# Nanobody design against a DUF1653 domain-containing protein

The target was a DUF1653 domain-containing protein from Microbacteriaceae.

Target sequence: MAVDEGRPVVGESPDEVEPGVYEHFRGARYEVIGVGRHSETEEWHVFYRQLYGDGGLWVRPLSMFVEPVVRDGYAGPRFRRVE

Starting nanobody, numbered sequentially along the chain: QVQLVETGGGLVQAGGSLRLSCAASGRTSIISTMAWFRQAPGTEREFVALITRSGGAAYADSVKGRFVISRDNDKNMAYLQMNSLKSEDTAIYYCGATGKYYTGNLFSKSAYAYWGQGTQVTVSS

This is the structural model for those sequences.
């Protein structure tokens, strides 16, 4: 459980990632459809659609989706909500 | 339910080195990014270095090339190797950790839900 203040601890809820349009740090855009739990492991995953090319549908562990990137002068979220 | 404990602080001559350690205990599976911040008397806590779960690291400009952050995920440890220390590095150094799903600005102290009590680093001339 989080800090003893009796309120939600920042960064602990899957609700940190809301449906919407996200931009990958390299510029490509995706539509997050929602989050769900893997039925076997119970780990949260994010479901998203490419907004380029063939429009593929993807799934990724939520913790990996939100993990920051430090690369080529960039230090920030891998996927940044733009809409 | 996460405890962070810093060790390794102390008094050191300018130009010297120290290595800080941060041990995480409790429900460590709920944390992601670990970071070091520092606070000198009369100032706000300022960012020093961060390291992601996958090992990506970023540094404040004032410490680039002198400090190296690392982590051991199996032991739930983060480390700050501090070389070429200067008097302006004197501060209390705090270890912080984000919640598992945090997506905001990692250079801000508000990103870090868990904090240690700090360890003093004093650099004398």
């Amino acid at each position: 459980m989080a800090v003893d203040e009796g309120r939600p601890v920042v960064g602990e809820s899957p609700d940190e990632v809301e449906p919407g349009v996200y931009e990958h740090f390299r510029g490509a855009r995706y539509e997050v459809i929602g989050v769900g739990r893997h039925s076997e492991t119970e780990e949260w995953h994010v479901f998203y659609r490419q907004l380029y090319g063939d429009g593929g549908l993807w799934v990724r562990p939520l913790s990996m989706f939100v993990e920051p990137v430090v690369r080529d002068g960039y230090a920030g979220p891998r996927f940044r909500r733009v809409e | 339910q996460v405890q962070l404990v810093e060790t390794g602080g102390g008094l050191v001559q300018a130009g010297g080195s120290l290595r800080l350690s941060c041990a995480a205990s409790g429900r460590t599976s709920i944390i992601s990014t670990m970071a070091w911040f520092r606070q000198a008397p009369g100032t706000e806590r300022e960012f020093v270095a961060l390291i992601t779960r996958s090992g990506g690291a970023a540094y404040a400009d004032s410490v680039k090339g002198r400090f190296v952050i690392s982590r051991d995920n199996d032991k739930n440890m983060a480390y700050l190797q501090m070389n070429s220390l200067k008097s302006e590095d004197t501060a209390i150094y705090y270890c912080g950790a984000t919640g598992k799903y945090y997506t905001g600005n990692l250079f801000s102290k508000s990103a870090y839900a868990y904090w240690g009590q700090g360890t003093q680093v004093t650099v004398s001339s």

All structures and outcomes here were predicted by a model, not measured, and real binding may differ.

## The CDR loops and the target's Val10–Pro14 stretch

Trial 1 combined Leu50Arg, Gly99Ala and Phe107Tyr, and predicted binding was far weaker than for the starting nanobody, which remained the template (the best design so far). Leu50 in CDR2 had grazed the target's Val70. In CDR3, Gly99 had lain near the target's Val10–Glu12, and Phe107 had rested on its Ala75. The variant could not be placed reliably. A long, charged arginine may have suited the nonpolar surroundings poorly, but no mutation could be singled out.

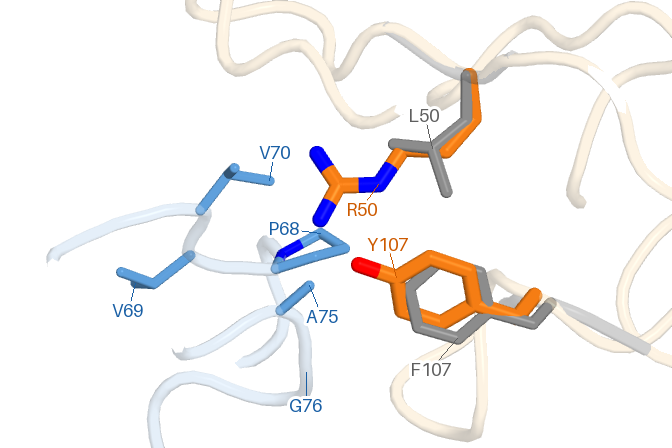
Phe107Tyr and Leu50Arg on the template's pose near the target's Pro68–Val70 and Ala75, with old side chains gray, new ones orange and target residues blue. In every panel, a dashed line is a polar contact in that particular model; the text counts only contacts that most of the models share.

In trial 2, Thr33Ser and Tyr102Asn left predicted affinity about level, and the template stayed. Position 33 in CDR1 brushed the target's Pro68 either way. Tyr102 in CDR3 had packed against the target's Val10, whereas the smaller asparagine only skimmed its Pro77. The binder shifted, and its Lys100 and Tyr101 lost their backbone hydrogen bonds to the target's Gly11, apparently at little net cost.

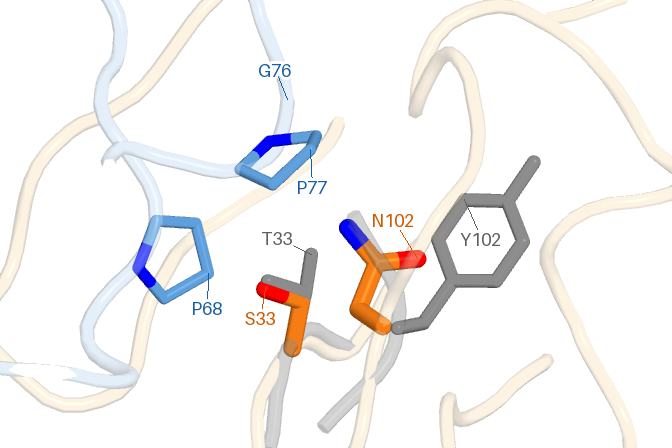
Tyr102Asn and Thr33Ser near the target's Pro68, Gly76 and Pro77, with the old binder laid onto the new pose.

Gly99Pro with Tyr101Ser made a poorer predicted binder in trial 3 and was dropped. Tyr101 in CDR3 had spread over the target's Glu12–Pro14, Glu16, Leu62 and Ser63, while its backbone bonded to Gly11. No dependable pose emerged for the variant. Serine could hardly cover that area, and proline restricts a backbone that glycine leaves flexible, so either might have contributed.

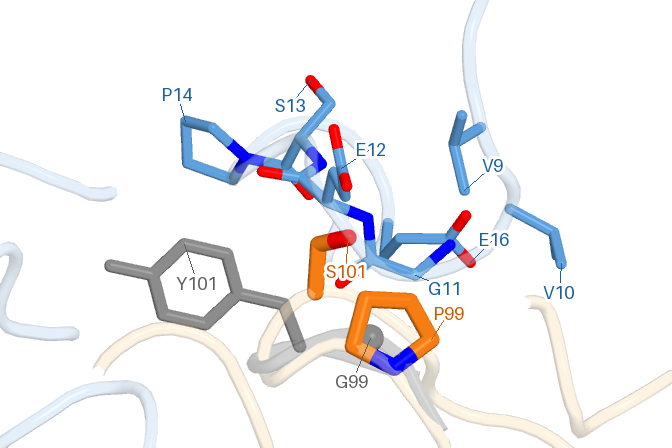
Tyr101Ser and Gly99Pro on the template's pose, beside the target's Val9–Pro14 and Glu16.

## The target's Pro68–Arg81 strands and the middle of CDR3

Trial 4 brought together Thr52Ile, Tyr102Asn and Phe107Tyr, and predicted affinity increased, making this the new template. Thr52 in CDR2 had packed on the target's Pro68, and the more hydrophobic isoleucine reached Val70 as well. Tyr107 kept the contact with the target's Ala75 and added packing and a hydrogen bond against the backbone of Gly73. As in trial 2, Asn102 left the target's Val10, the pose moved and the Gly11 bonds were lost. The new contacts plausibly explained the gain, though their shares were not separable.

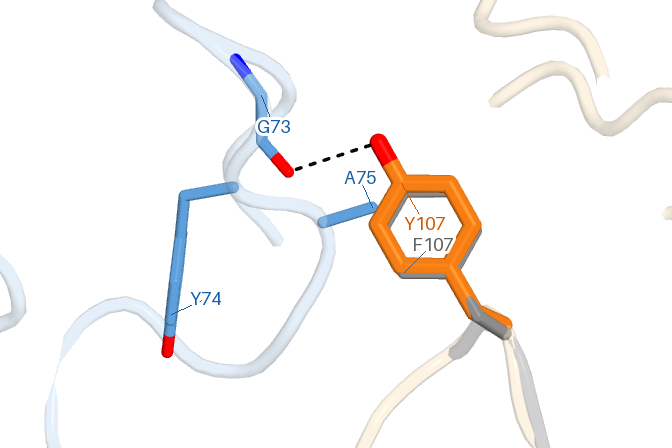
Phe107Tyr beside the target's Gly73, Tyr74 and Ala75, with the old binder laid onto the new pose.

With Tyr101Phe, Asn102Met and Tyr107Phe in trial 5, predicted binding was weaker, and none was retained. Phe101 still met the target's Glu16 and Val66 but exchanged Leu62 for Val17. Met102 settled more fully on the target's Pro77, while Phe107 kept its packing but had no hydroxyl to bond with Gly73. Making these positions less polar did not help overall.

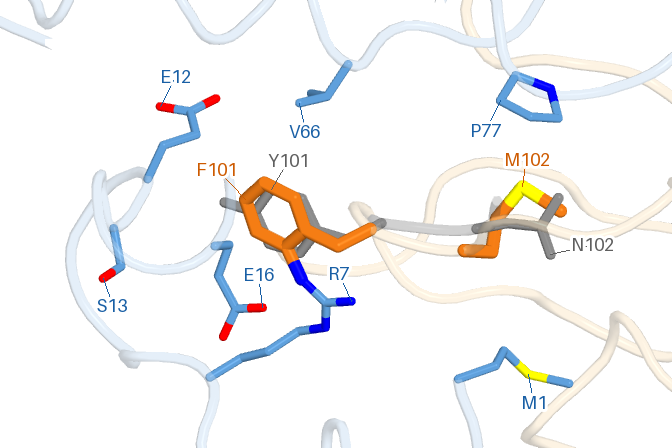
Tyr101Phe and Asn102Met with the target's Glu12, Ser13, Glu16, Val66 and Pro77.

Trial 6 changed only Asn105Leu, in CDR3, and gave a better predicted binder that became the template. Asparagine had scarcely reached the target's Ala75, whereas leucine packed against Tyr74 and Arg80. An aromatic ring and the hydrocarbon portion of an arginine are good partners for a branched nonpolar side chain. The pose also adjusted: the binder's Thr103 gained packing on the target's Tyr22 and a backbone hydrogen bond with Arg81, and its Tyr101 traded the target's Val66 for Pro14. Leucine therefore seemed to help seat its neighbors too.

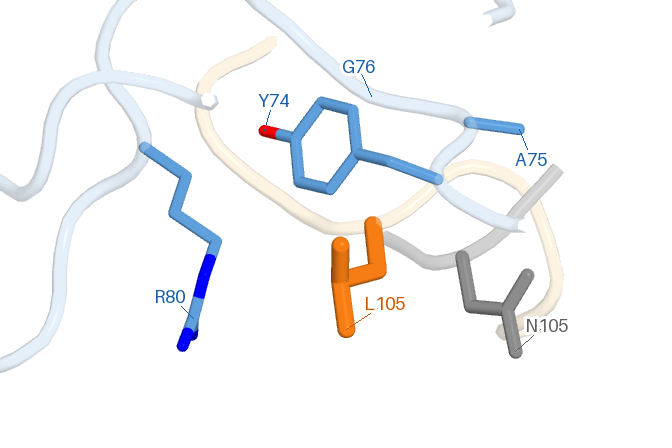
Asn105Leu among the target's Tyr74, Ala75, Gly76 and Arg80.

Predicted affinity decreased sharply in trial 7, which paired Leu50Tyr with Gly56Leu in CDR2, and the template was kept. Leu50 had been resting on the target's Ala75, with Gly56 just within reach of its Val70. The variant had no trustworthy placement. Both mutations added bulk, so crowding was a possible cause.

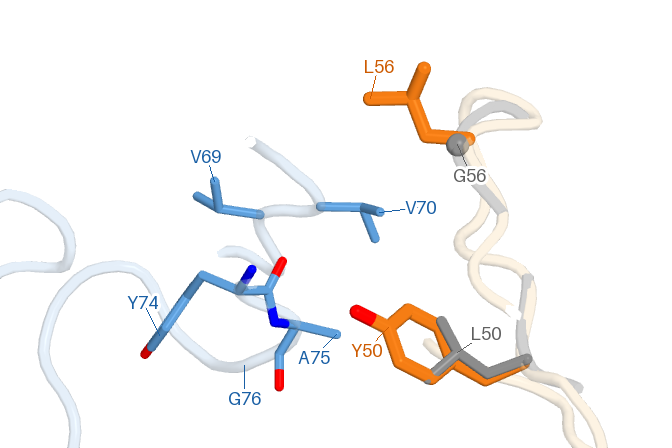
Gly56Leu and Leu50Tyr on the template's pose, near the target's Val69, Val70 and Tyr74–Gly76.

Trial 8, Leu105Pro, weakened predicted binding and was discarded. Proline gave up the target's Tyr74 and Arg80 for a faint contact with Ala75. In the shifted pose, the binder's Lys100 gained packing on the target's Glu12, but Tyr101 left the target's Pro14 and Leu62, and Thr103 left its Tyr22. The compact ring probably lacked leucine's reach and may also have bent the loop.

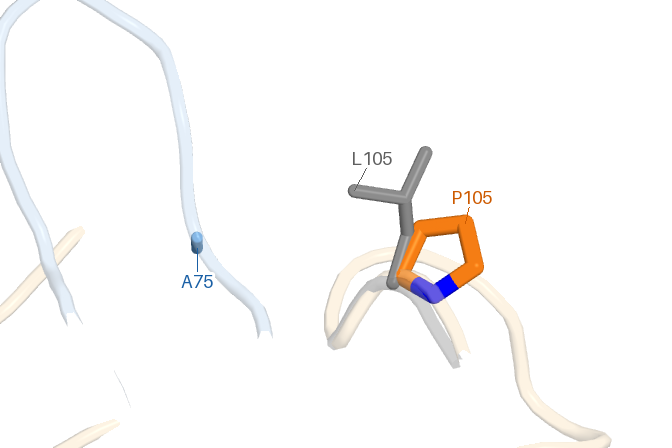
Leu105Pro near the target's Ala75, with the old binder laid onto the new pose.

In trial 9, Tyr101Phe on its own yielded a poorer predicted binder, so tyrosine stayed. In this template, Tyr101 bonded through its backbone to the target's Gly11 and lay against Glu12–Pro14 and Leu62. Phenylalanine kept Leu62 but otherwise moved to Glu16 and Val66, and the binder's Thr103 lost the target's Tyr22 and Arg81. The hydroxyl may have helped position the ring on this partly polar surface, although no specific hydrogen bond from it was evident.

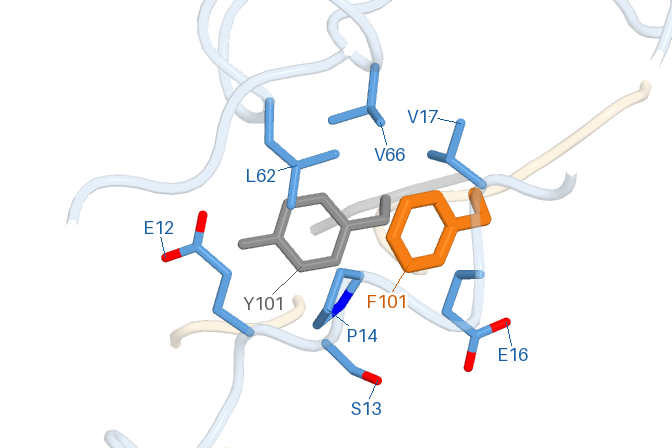
Tyr101Phe with the target's Glu12–Pro14, Glu16, Val17, Leu62 and Val66.

## The binder residues around the target's Ala75

Trial 10 tested Ile30Ala with Leu50Trp, and predicted binding was much weaker, leaving the template in place. Ile30 in CDR1 had packed on the target's Glu12, and Leu50 on its Ala75. The variant's position was too uncertain to read contacts from. A large side chain at position 50 had again accompanied a steep drop, suggesting limited room, though trimming Ile30 could also have mattered.

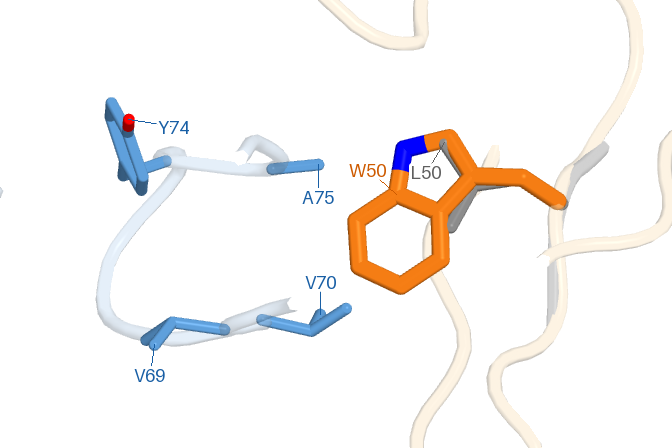
Leu50Trp on the template's pose, near the target's Val69, Val70, Tyr74 and Ala75.

Leu50Thr alone, in trial 11, made little difference to predicted affinity and was not adopted. Threonine only grazed the target's Ala75, and the binder's Tyr107 stopped packing on the target's Gly73. Leucine's contact thus appeared dispensable, consistent with a position that accepted shrinking more readily than growth.

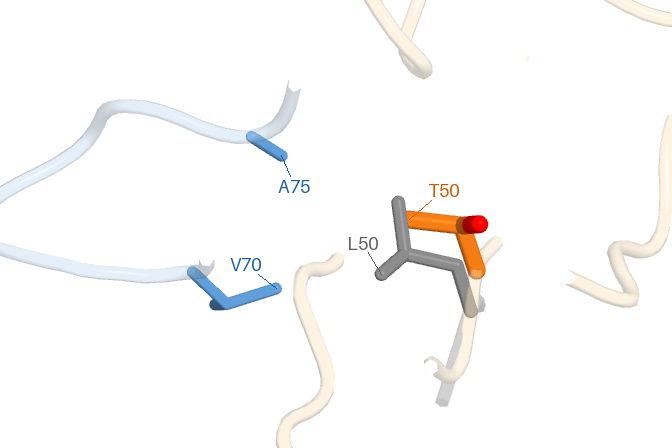
Leu50Thr beside the target's Val70 and Ala75.

Trial 12 introduced Tyr107Arg, an about equally good predicted binder, and the template did not change. Arginine preserved the hydrogen bond to the backbone of the target's Gly73 but lost the ring's packing along Gly73–Ala75. That packing seemed to add little, or arginine compensated in a way the contacts did not show.

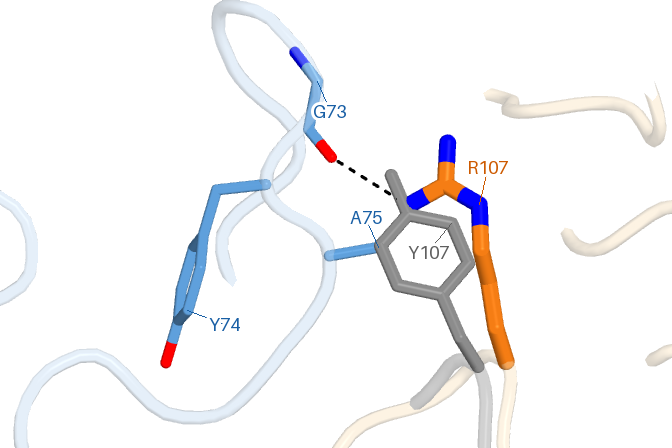
Tyr107Arg next to the target's Gly73, Tyr74 and Ala75.

## CDR3 and the target's Pro14, Tyr22 and Gly73–Arg81

Predicted affinity decreased with Tyr101Ile in trial 13, and the mutation was set aside. Isoleucine lost the backbone bond to the target's Gly11 and the packing on Glu12–Pro14 and Leu62, lying instead against Glu16 and Val66. The binder's Thr103 again came away from the target's Tyr22 and Arg81. The resemblance to phenylalanine suggested that a purely hydrophobic residue here drew the loop into a less favorable position.

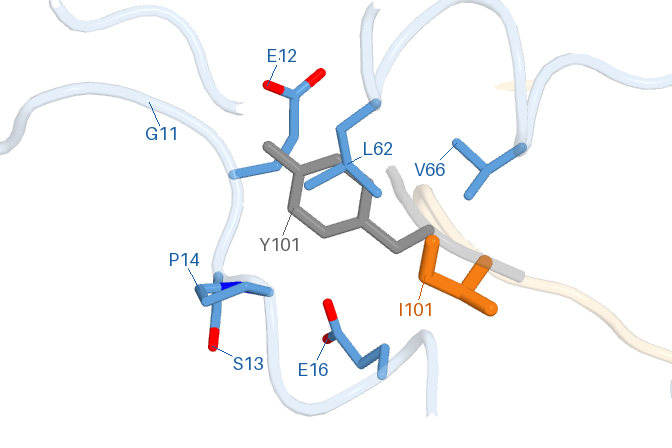
Tyr101Ile with the target's Gly11–Pro14, Glu16, Leu62 and Val66.

Trial 14 combined Asn102Ser, Leu105Asn and Tyr107Phe into a poorer predicted binder, which was not pursued. Ser102 lost asparagine's light contacts with the target's Val66 and Pro77, and Phe107 kept its packing without the Gly73 bond. Asn105 withdrew from the target's Tyr74 and Arg80, and the contacts that the binder's Tyr101 and Thr103 had gained in trial 6 disappeared. Since that trial had isolated position 105, losing leucine was the likeliest cause.

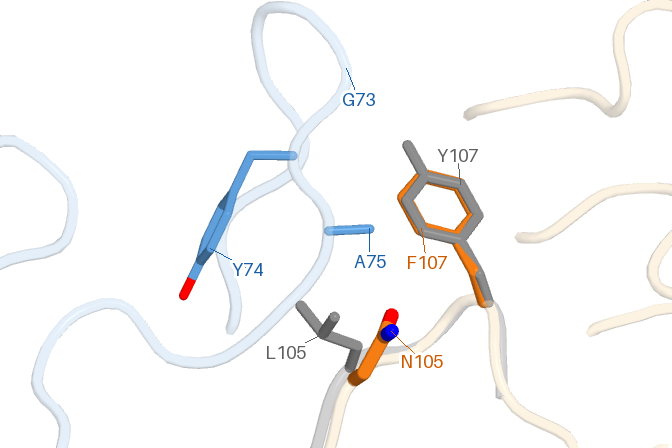
Tyr107Phe and Leu105Asn near the target's Gly73–Ala75, with the old binder laid onto the new pose.

For Thr103Gly in trial 15, predicted binding was weaker, and threonine was retained. It had packed on the target's Val17 and Tyr22 and bonded through its backbone to Arg81, while glycine only brushed Pro77 and Arg80. As the pose shifted, the binder's Tyr101 exchanged the target's Pro14 and Leu62 for Val66 and a hydrogen bond to the Phe79 backbone, and Leu105 lost the target's Arg80. Threonine's branched side chain probably both filled space and steadied the loop.

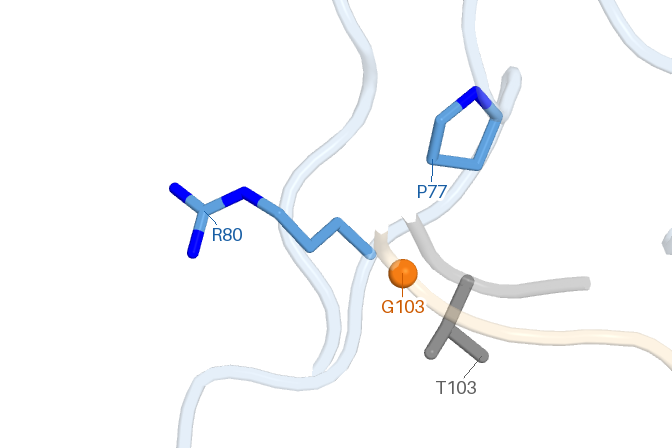
Thr103Gly near the target's Pro77 and Arg80, with the old binder laid onto the new pose.

Trial 16, Leu105Ala, decreased predicted affinity and was not carried forward. Alanine fell short of the target's Tyr74 and Arg80 and just reached Ala75. The binder's Thr103 lost the target's Tyr22 and Arg81, and its Tyr107 lost the target's Tyr74. Together with proline and asparagine, this suggested that position 105 needed both length and nonpolar character.

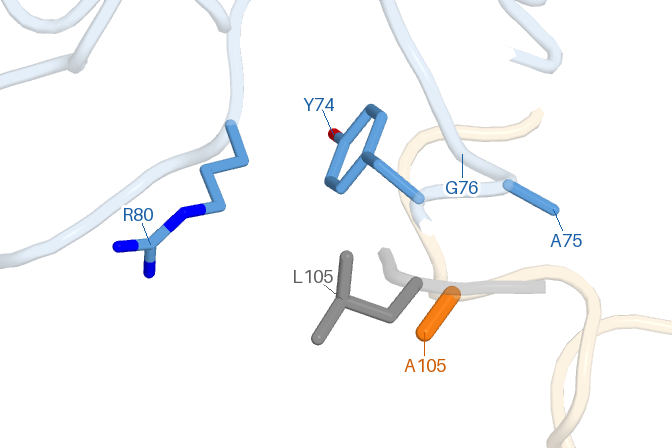
Leu105Ala among the target's Tyr74, Ala75, Gly76 and Arg80.

Predicted binding was essentially unchanged by Tyr107His in trial 17, so the template stood. Histidine lost both the hydrogen bond to the target's Gly73 and the close packing, keeping only a marginal contact with Ala75. Alongside the arginine result, this implied that neither interaction was essential in this template.

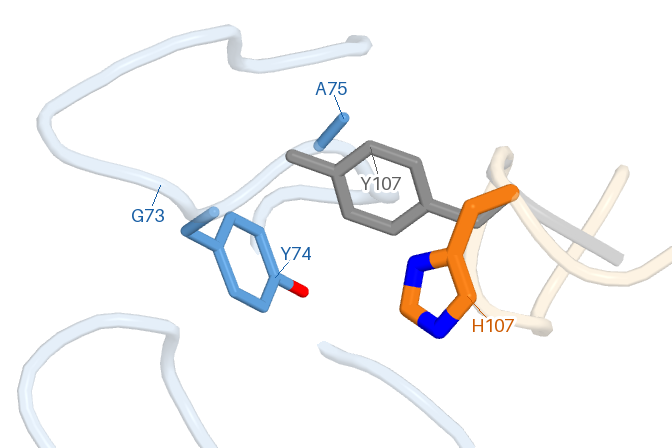
Tyr107His next to the target's Gly73, Tyr74 and Ala75.

## The edges of the interface

Trial 18 paired Arg53Pro in CDR2 with Tyr114Phe in CDR3, and predicted binding was stronger, so both joined the template. Neither old residue had a persistent contact in the preceding design. Pro53 now lightly met the target's Pro68, and Phe114 its Val10. The binder's Ile52 extended its packing to the target's Val69, while Tyr107 packed less on the target's Gly73 and Tyr74. Proline may have stiffened CDR2 favorably, but these modest changes did not clearly explain the gain or assign it to either mutation.

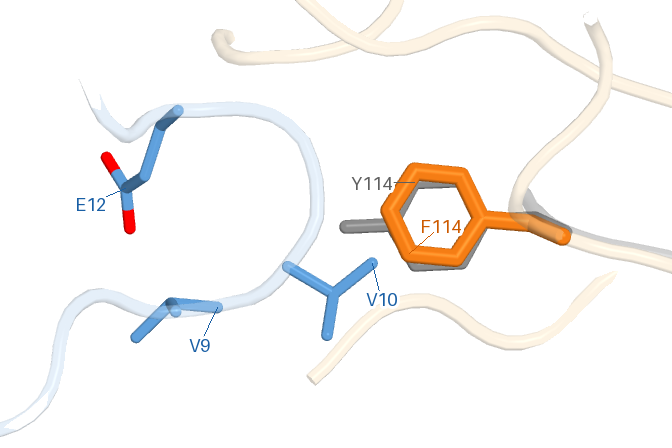
Tyr114Phe near the target's Val9, Val10 and Glu12.

## The resulting interface

The best design carried Thr52Ile, Arg53Pro, Tyr102Asn, Asn105Leu, Phe107Tyr and Tyr114Phe. It was a far better predicted binder than the starting nanobody, although its modelled interface was only moderately certain.

Its sequence: QVQLVETGGGLVQAGGSLRLSCAASGRTSIISTMAWFRQAPGTEREFVALIIPSGGAAYADSVKGRFVISRDNDKNMAYLQMNSLKSEDTAIYYCGATGKYNTGLLYSKSAYAFWGQGTQVTVSS

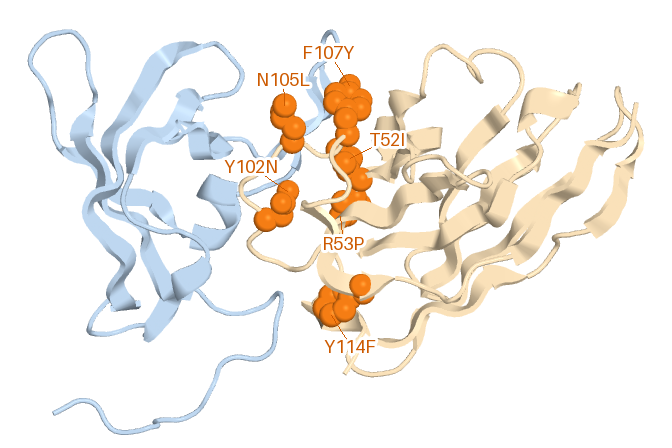
The whole final complex, with the target pale blue, the binder pale orange and side chains that differ from the start as orange spheres.

The predictions favored a CDR3 held by three cooperating residues. Position 101 preferred tyrosine, lying over the target's Glu12–Pro14 and Leu62. Position 103 preferred threonine to glycine, packing on the target's Val17 and Tyr22 and bonding by its backbone to Arg81. Position 105 preferred a sizeable nonpolar residue, leucine, against the target's Tyr74 and Arg80. Replacing any of these tended to disturb its neighbors' contacts.

Around this core, the favored design placed hydrophobic Ile52 on the target's Pro68–Val70, though that mutation was never tested alone. Backbone hydrogen bonds joined the binder's Lys100 and Leu106 to the target's Gly11 and Ala75, respectively, and the binder's Arg27 formed a salt bridge with the target's Glu12. Position 107 accepted tyrosine, arginine or histidine, and position 50 leucine or threonine.

The predictions argued against phenylalanine or isoleucine at binder position 101, glycine at 103, and short or polar residues at 105. Less certainly, because they only came with other mutations, bulky residues at 50 and replacements for Gly99 were also best avoided.